The target is a DUF3757 domain-containing protein from Legionella.

Target sequence: MNNWRLVPGLFFIIFSTFVQAKLYTLACPKQINRTEHINNSQDNWETLPDIPNNFLNGVSFYSGHPKKGVSLRPNSIKKNMAKWTFSGKETIYIVCEYNQTGIKLAQPLAKKTSQCTVDYNPYLKTNDGFLPEKIQCTN

Starting nanobody, numbered sequentially along the chain rather than by an antibody scheme: QVQLVESGGGLVQPGGSLRLSCAASRSISDVFFTGWYRQAPGKERESVASHFSNGSINYADSVKGRFTISRDNAKNTVYLQMNSLKPEDTAVYYCTTLGNYAPEASWGQGTQVTVSS

This is the structural model for those sequences.
């Protein structure tokens, strides 16, 4: 009398932890405000106040800190969008550039950021193109 | 996100006037840009009037002297006064705002303006 017992099928439940890319959004301030003074007085000359127009003009990305780092070219450019991809080896900085001033705003991107896109507003011109708006990055 | 609701559109005879209103869901006193755009059937959306944070105002050539943009910060409302209306002003009119720190412009759903005898 052959007792054939069903061998229980070994179910390997493979728990795959999927590392999901996380989207995050940045925006450059559209305007910065500043004041100016002459640090060395000019006798017999009146200083006329200026009303600066420090509107956002451009966005760039740097590999490493902007004082020492390398400005990165976009990997693709479309009509109203540009895309950068990053190796992930160095900290990437986003840099906001403004009209009529050498002042720039910079911050590091999140660690392991692999790409960013910049959307441009086709209805708002800058000196060099269109106004940068939404910046979406993936880490 | 700012929500925008346009009103004041309608049917008007040539030479008539309309005042469009755009109610914002929150303060617009610190926005970088506010504006009115329009889109006629089969045409691209075009700028009509723009008001920037530095006080500058721009108008499309086709509306200069006839249209006036203004805003009331206490009411969080942007206006477009449209005088001497012409059939070519017939379009859906959209309000838009862009906050200084906002990732993208906010747009209303639009209000129809029809200039016809």
């Amino acid at each position: 009398m052959n007792n054939w017992r069903l061998v229980p099928g070994l179910f390997f439940i493979i728990f795959s932890t999927f590392v999901q890319a996380k989207l995050y959004t940045l925006a450059c301030p559209k305007q910065i405000n500043r004041t100016e003074h002459i640090n060395n007085s000019q006798d017999n000359w009146e200083t006329l106040p200026d009303i600066p127009n420090n509107f956002l003009n451009g966005v760039s990305f740097y590999s490493g800190h902007p004082k020492k780092g390398v400005s990165l070219r976009p990997n693709s450019i479309k009509k109203n969008m540009a895309k950068w991809t990053f190796s992930g080896k160095e900290t990437i900085y986003i840099v906001c550039e403004y009209n009529q001033t050498g002042i720039k705003l910079a911050q590091p991107l999140a660690k392991k950021t692999s790409q960013c896109t910049v959307d441009y507003n086709p209805y708002l011109k800058t000196n060099d193109g269109f106004l940068p708006e939404k910046i979406q990055c993936t880490n | 996100q700012v929500q925008l609701v346009e009103s004041g559109g309608g049917l008007v005879q040539p030479g008539g006037s309309l005042r469009l209103s755009c109610a914002a869901s929150r303060s617009i006193s610190d926005v970088f840009f506010t504006g009115w755009y329009r889109q006629a059937p089969g045409k691209e959306r075009e700028s009509v009037a723009s008001h920037f944070s530095n006080g500058s105002i721009n108008y499309a050539d086709s509306v200069k002297g006839r249209f006036t943009i203004s805003r009331d910060n206490a009411k969080n409302t942007v206006y477009l006064q449209m005088n001497s209306l012409k059939p070519e002003d017939t379009a859906v009119y959209y309000c838009t705002t862009l906050g200084n720190y906002a990732p993208e412009a906010s747009w209303g759903q639009g209000t129809q303006v029809t200039v016809s005898s």

None of these binders has been made or tested; all structures and binding effects are predictions.

Step 1. Does G99E, in CDR3, undermine what the starting design already does well?

Prediction: Yes, it weakens binding. The binder's Gly99 only grazes the target's Lys30, and glutamate does no more, forming no salt bridge despite its opposite charge. Next door, the binder's Asn100 stops packing against Lys30. The loop may need glycine's flexibility here. The starting design remains the incumbent, the best so far.

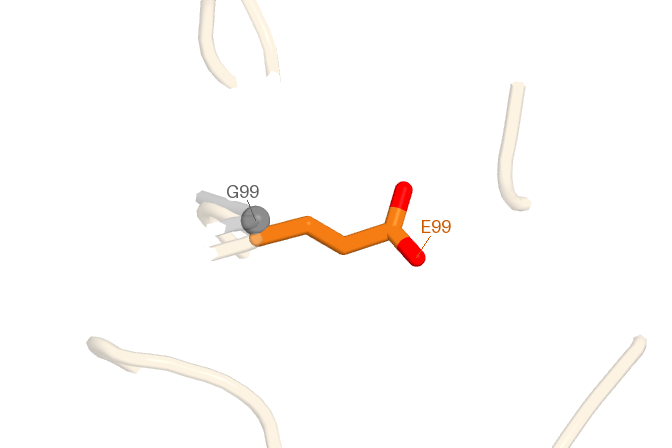
G99E, with no target residue near enough to draw; close-ups show the old side chain in gray, the new one in orange and target residues in blue. These views use one predicted model apiece and draw its polar contacts as dashes; only those that persist from model to model count as bonds in the text.

Step 2. If S53D were adopted in CDR2, would it be worth keeping?

Prediction: No, binding declines. Aspartate preserves serine's hydrogen bond to the target's Gln31, and the binder's Asn54 gains contact with the target's Asn53. Farther off, the binder's Ala105 loses its backbone hydrogen bond to the target's Glu133. The added charge may be costly to accommodate without a positive partner.

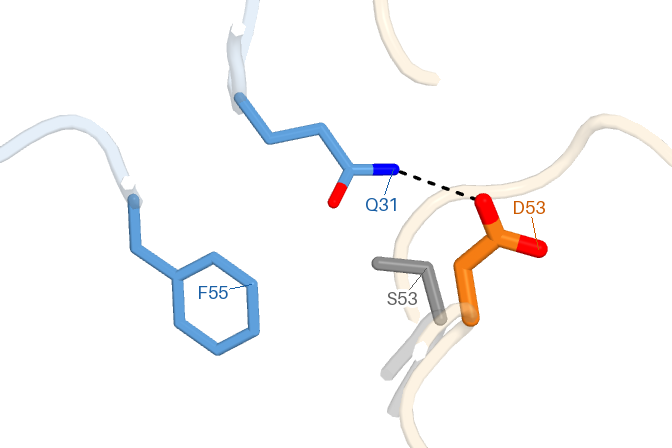
S53D beside the target's Gln31 and Phe55.

Step 3. Does N100D, in CDR3, damage the interface?

Prediction: Yes, binding likely suffers badly. The binder's Asn100 pairs backbone to backbone with the target's Lys30, and its side chain hydrogen-bonds to the backbone of Lys30 and Gln31. With aspartate, no reliable complex emerges. Although similar in shape, aspartate cannot donate hydrogen bonds as an amide does, and its charge may repel backbone oxygens.

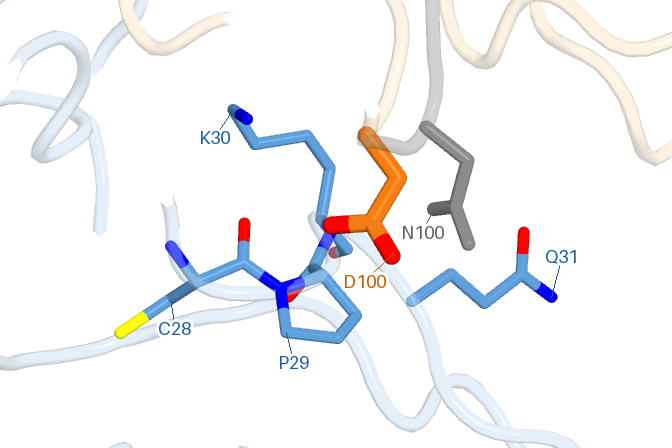
N100D overlaid on the earlier pose, with the target's Cys28, Pro29, Lys30 and Gln31.

Step 4. Does F32D, in CDR1, undercut the incumbent's hold on the target?

Prediction: Yes, severely. The ring of the binder's Phe32 rests against the target's Lys30 and Phe55, while the aspartate variant has no dependable bound position. A short, charged side chain probably cannot replace that broad nonpolar surface, even with a lysine nearby.

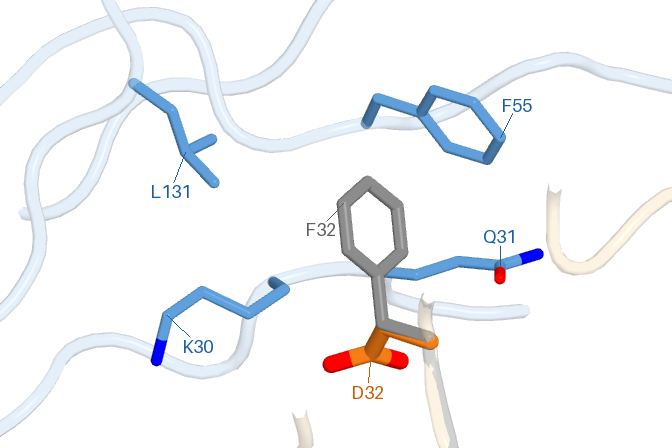
F32D overlaid on the earlier pose, with the target's Lys30, Gln31, Phe55 and Leu131.

Step 5. Would P103I, in CDR3, be worth keeping?

Prediction: Yes, binding improves. The binder's Pro103 packs against the target's Thr25 and Lys134 and forms a backbone hydrogen bond with Lys134. Isoleucine keeps both interactions with Lys134 and trades Thr25 for Leu26, while the binder's Asn100 stops packing on Lys30. These target residues around position 103 lie in strands, and a branched, nonpolar side chain that favors an extended backbone may suit them better. P103I is carried forward into the new incumbent.

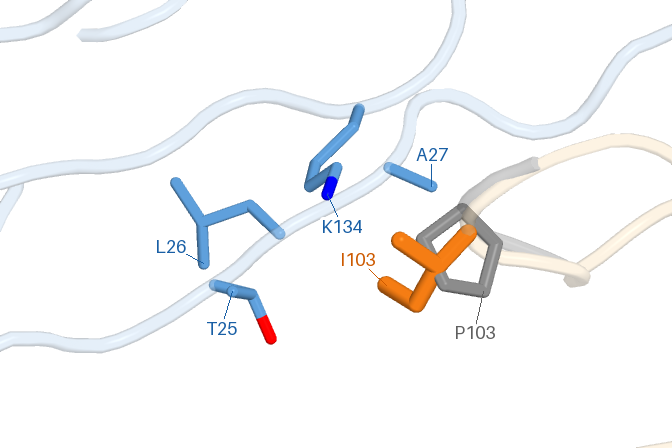
P103I among the target's Thr25, Leu26, Ala27 and Lys134.

Step 6. Is L98D, in CDR3, harmful to the interface?

Prediction: Yes, binding likely falls sharply. The binder's Leu98 packs against the target's Lys30, but with aspartate the binder finds no convincing placement. Much of a lysine side chain is hydrocarbon, so this spot may call for a nonpolar partner. The target's nearby Glu133 could also repel an acid.

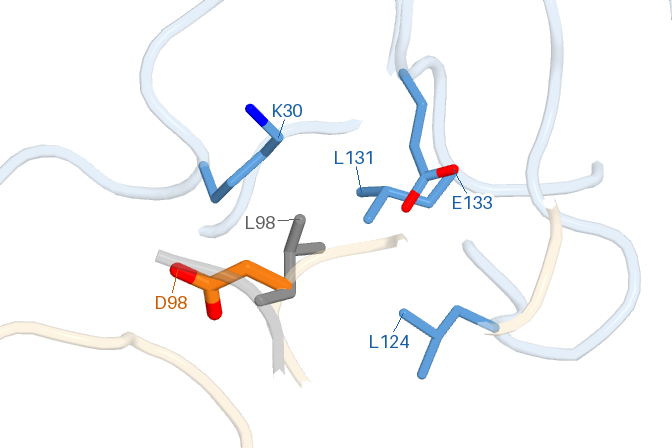
L98D overlaid on the earlier pose, with the target's Lys30, Leu124, Leu131 and Glu133.

Step 7. Does N100Q, in CDR3, undermine the incumbent?

Prediction: No, it keeps pace. Glutamine retains asparagine's hydrogen bonds to the backbone of the target's Lys30 and Gln31 and adds packing against Pro29. The neutral amide seems to matter more than its exact reach. With no clear gain, the incumbent keeps Asn100.

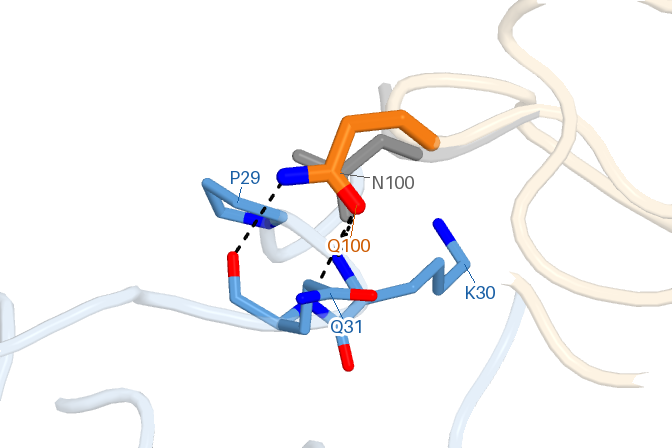
N100Q alongside the target's Pro29, Lys30 and Gln31.

Step 8. If F52I were adopted in CDR2, would it earn its place?

Prediction: No, binding drops. The binder's Phe52 touches the target's Phe55 and Leu124, whereas isoleucine reaches only Phe55. New packing of the binder's Leu98 on the target's Glu133, and of Ile103 on the target's Ala27, does not compensate. A flat aromatic ring may simply be the better partner for Phe55.

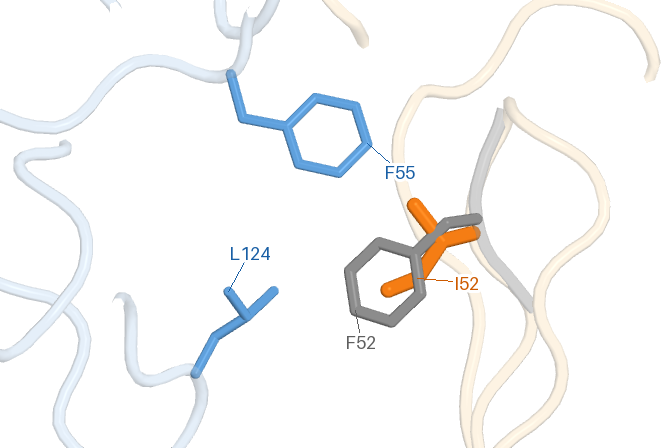
F52I near the target's Phe55 and Leu124.

Step 9. Does F32L, in CDR1, hurt the interface?

Prediction: Yes, binding likely suffers. Leucine meets the same target residues as the incumbent's Phe32: Lys30, Gln31 and Phe55. Elsewhere, the binder's Phe52 and Ile103 lose contact with the target's Leu124 and Leu26, respectively. The binder's Glu104 also gives up its salt bridge to the target's Lys134 and sits against the like-charged Glu133. The full ring may help seat the whole binder.

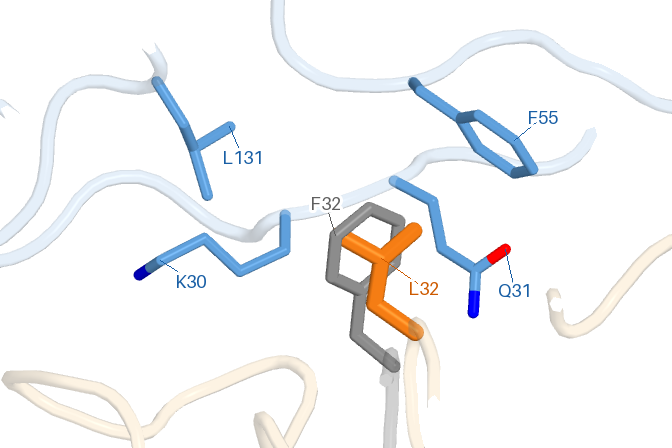
F32L with the target's Lys30, Gln31, Phe55 and Leu131.

Step 10. Does N100Y, in CDR3, compromise what the incumbent does well?

Prediction: Yes, and by a wide margin. Asparagine hydrogen-bonds to the target's backbone at Lys30 and Gln31, but tyrosine yields no trustworthy arrangement of the complex. Its hydroxyl sits at the far end of a bulky ring, probably out of position to stand in for the amide.

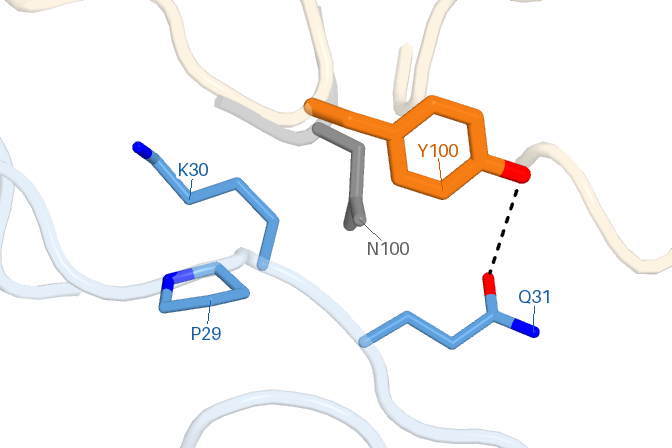
N100Y with the target's Pro29, Lys30 and Gln31.

Step 11. Would A105E, in CDR3, be a mutation to keep?

Prediction: No, binding declines steeply. The binder's Ala105 uses its backbone to hydrogen-bond to the target's Glu133. With glutamate here, the bound position becomes uncertain. A larger, negative side chain beside Glu133 could cause both crowding and repulsion.

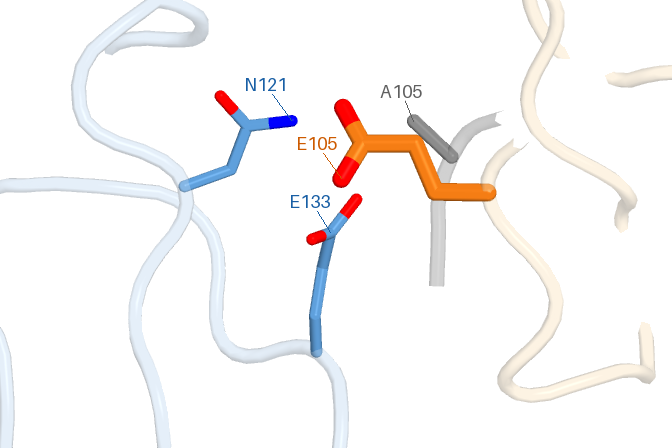
A105E overlaid on the earlier pose, with the target's Asn121 and Glu133.

Step 12. Does N100L, in CDR3, damage the interface?

Prediction: Yes, binding likely weakens. Leucine keeps the backbone pairing with the target's Lys30 and packs against Lys30 and Gln31, but the side-chain hydrogen bonds disappear. The binder's Ile103 also loses the target's Leu26. Since only glutamine matches asparagine, a neutral amide appears best here, with the charge of aspartate or the bulk of tyrosine probably adding a further penalty.

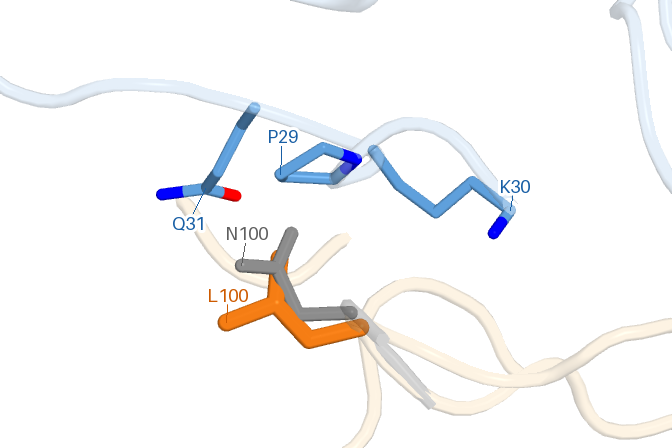
N100L against the target's Pro29, Lys30 and Gln31.

Step 13. Does F32S, in CDR1, erode the incumbent's strengths?

Prediction: Yes, greatly. The binder shifts, and serine lands against the target's Leu26, away from phenylalanine's partners Lys30, Gln31 and Phe55. As with F32L, the binder's Phe52 and Ile103 lose their contacts with the target's Leu124 and Leu26, and the salt bridge from the binder's Glu104 to Lys134 breaks. Leucine costs less than serine or aspartate, which suggests that position 32 needs nonpolar bulk, preferably aromatic.

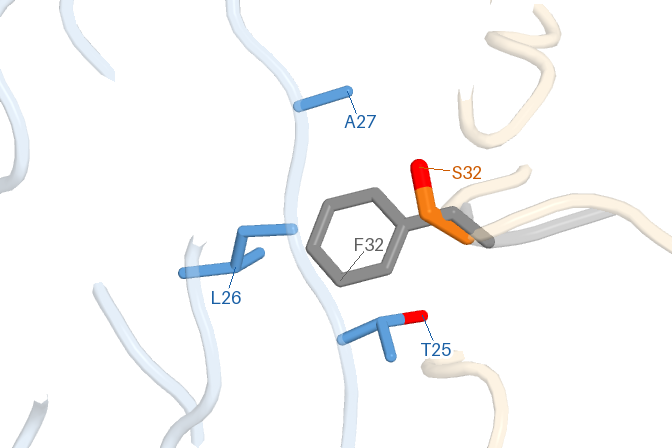
F32S with the old binder laid onto the new pose, near the target's Thr25, Leu26 and Ala27.

Step 14. If I103R were adopted in CDR3, would it be worth retaining?

Prediction: No, binding is much poorer. Arginine hydrogen-bonds to the target's Thr25 and packs on Thr25, Leu26 and Ala27, but abandons isoleucine's packing and backbone bond with Lys134. In the binder's framework, Tyr37 loses its hydrogen bond to the target's Tyr123 and Trp107 loses its packing there. A new bond from the binder's Arg45 to Tyr123 and contact between its Leu98 and the target's Glu133 do not make up the difference. A long, positive side chain probably fits poorly beside Lys134.

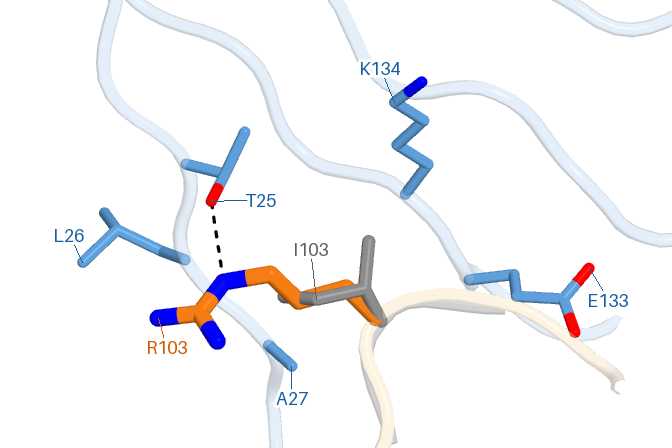
I103R among the target's Thr25, Leu26, Ala27, Glu133 and Lys134.

Step 15. Is S53A, in CDR2, harmful to the interface?

Prediction: No, binding likely holds. Alanine gives up serine's hydrogen bond to the target's Gln31 and only brushes that residue. The bond therefore seems dispensable: aspartate keeps it and fares worse, so being small and neutral may count for more. The incumbent retains Ser53.

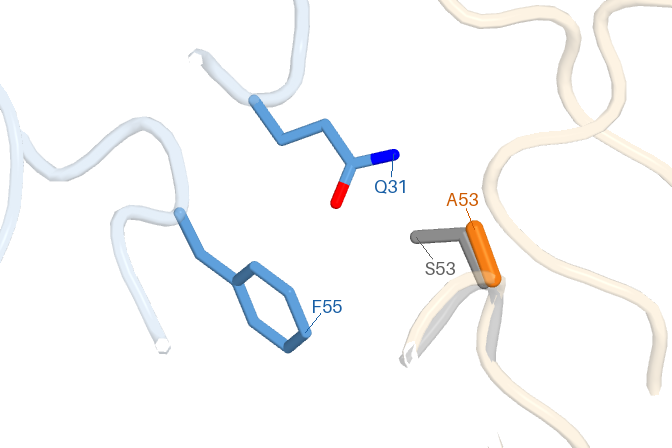
S53A beside the target's Gln31 and Phe55.

Step 16. Does I103N, in CDR3, undermine the incumbent?

Prediction: Yes, it weakens binding. Asparagine keeps the backbone bond and packing with the target's Lys134 but does not reach Leu26. The binder's Asn100 regains its packing on the target's Lys30, without rescuing the result. Together with proline and arginine, this suggests that the site favors isoleucine's branched, nonpolar shape in addition to the backbone bond.

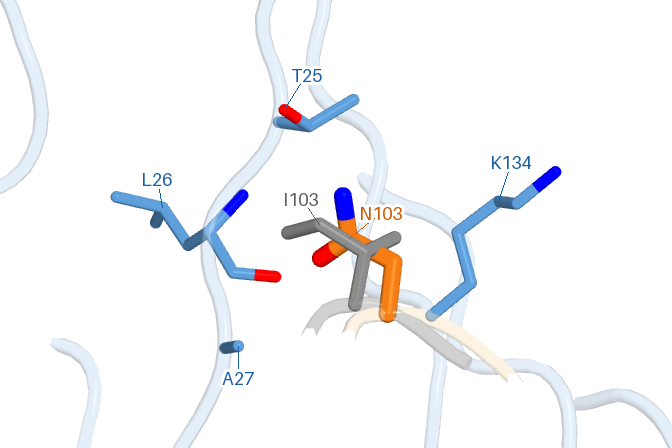
I103N among the target's Thr25, Leu26, Ala27 and Lys134.

Step 17. Would L98I, in CDR3, be worth keeping?

Prediction: Yes, binding improves. Isoleucine packs against the target's Lys30 just as leucine does. The binder's Phe32 gains contact with the target's Leu131, while its Phe52 and Ile103 lose the target's Leu124 and Leu26. These exchanges do not clearly explain the gain, though branching closer to the backbone may settle the loop while preserving the nonpolar character that aspartate lacks. L98I joins P103I in the incumbent.

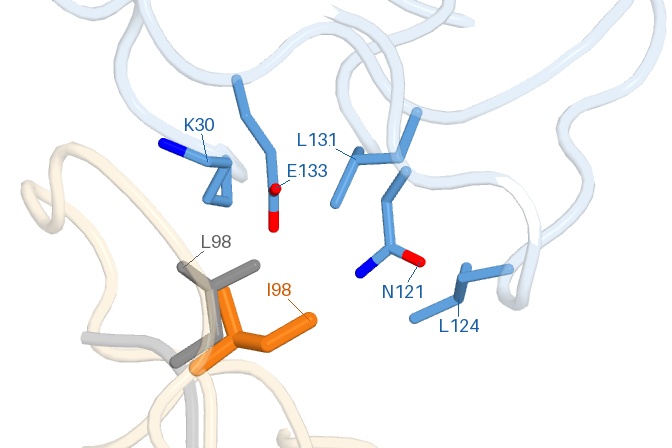
L98I with the target's Lys30, Asn121, Leu124, Leu131 and Glu133.

Step 18. Does F33L, in CDR1, damage the interface?

Prediction: Yes, binding likely suffers heavily. Both phenylalanine and leucine pack against the target's Leu124, so the contacts leave the large drop unexplained. The ring may fill the space more fully or support the binder's own loops.

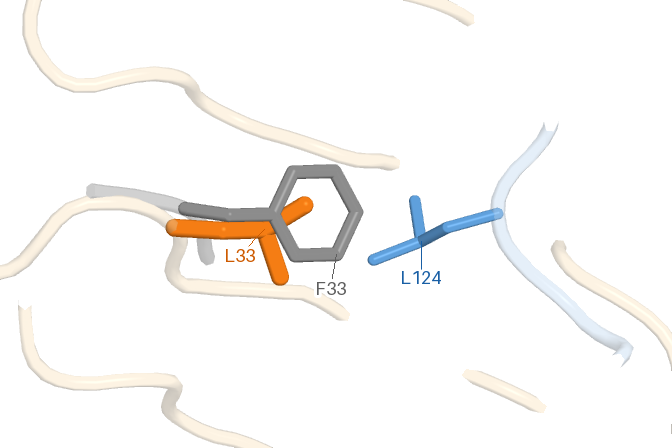
F33L next to the target's Leu124.

The best design overall carries L98I/P103I. It is predicted to bind far better than the starting nanobody, and its interface is modelled with confidence.

Final sequence: QVQLVESGGGLVQPGGSLRLSCAASRSISDVFFTGWYRQAPGKERESVASHFSNGSINYADSVKGRFTISRDNAKNTVYLQMNSLKPEDTAVYYCTTIGNYAIEASWGQGTQVTVSS

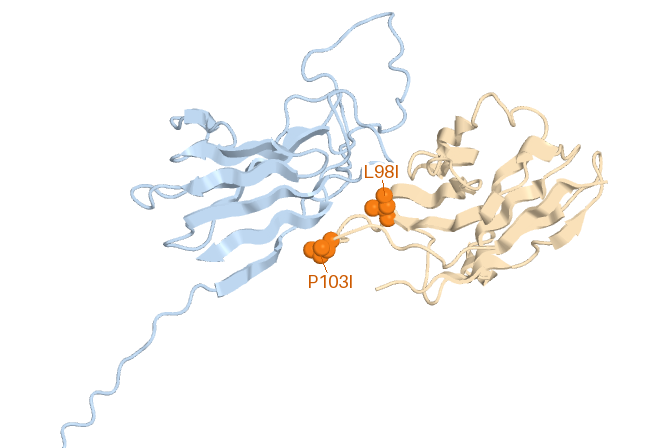
The whole final complex, with the target in pale blue, the binder in pale orange and the side chains changed by L98I/P103I as orange spheres.

The predictions favor a binder whose CDR3 combines backbone hydrogen bonds with close nonpolar packing. Isoleucine is preferred at position 98, against the target's Lys30, and at 103, where it ends up against the target's Thr25 and Lys134 and keeps the backbone bond to Lys134. Position 100 wants asparagine or glutamine to engage the target's backbone at Lys30 and Gln31. Glycine at 99 and alanine at 105 each do better than glutamate, and either serine or alanine serves at 53.

The predictions also favor keeping the binder's aromatic rings: Phe32 against the target's Lys30, Phe55 and Leu131, Phe33 against Leu124, and Phe52 against Phe55. The final model retains the salt bridge from the binder's Glu104 to the target's Lys134, as well as the framework residues Tyr37, Arg45 and Trp107 around the target's Tyr123, although no step mutates these positions.

The main thing to avoid is added negative charge, which lowers predicted binding at binder positions 32, 53, 98, 99, 100 and 105, despite the target's lysines. Smaller replacements for the phenylalanines, leucine or tyrosine at 100, and arginine or asparagine at 103 are also disfavored.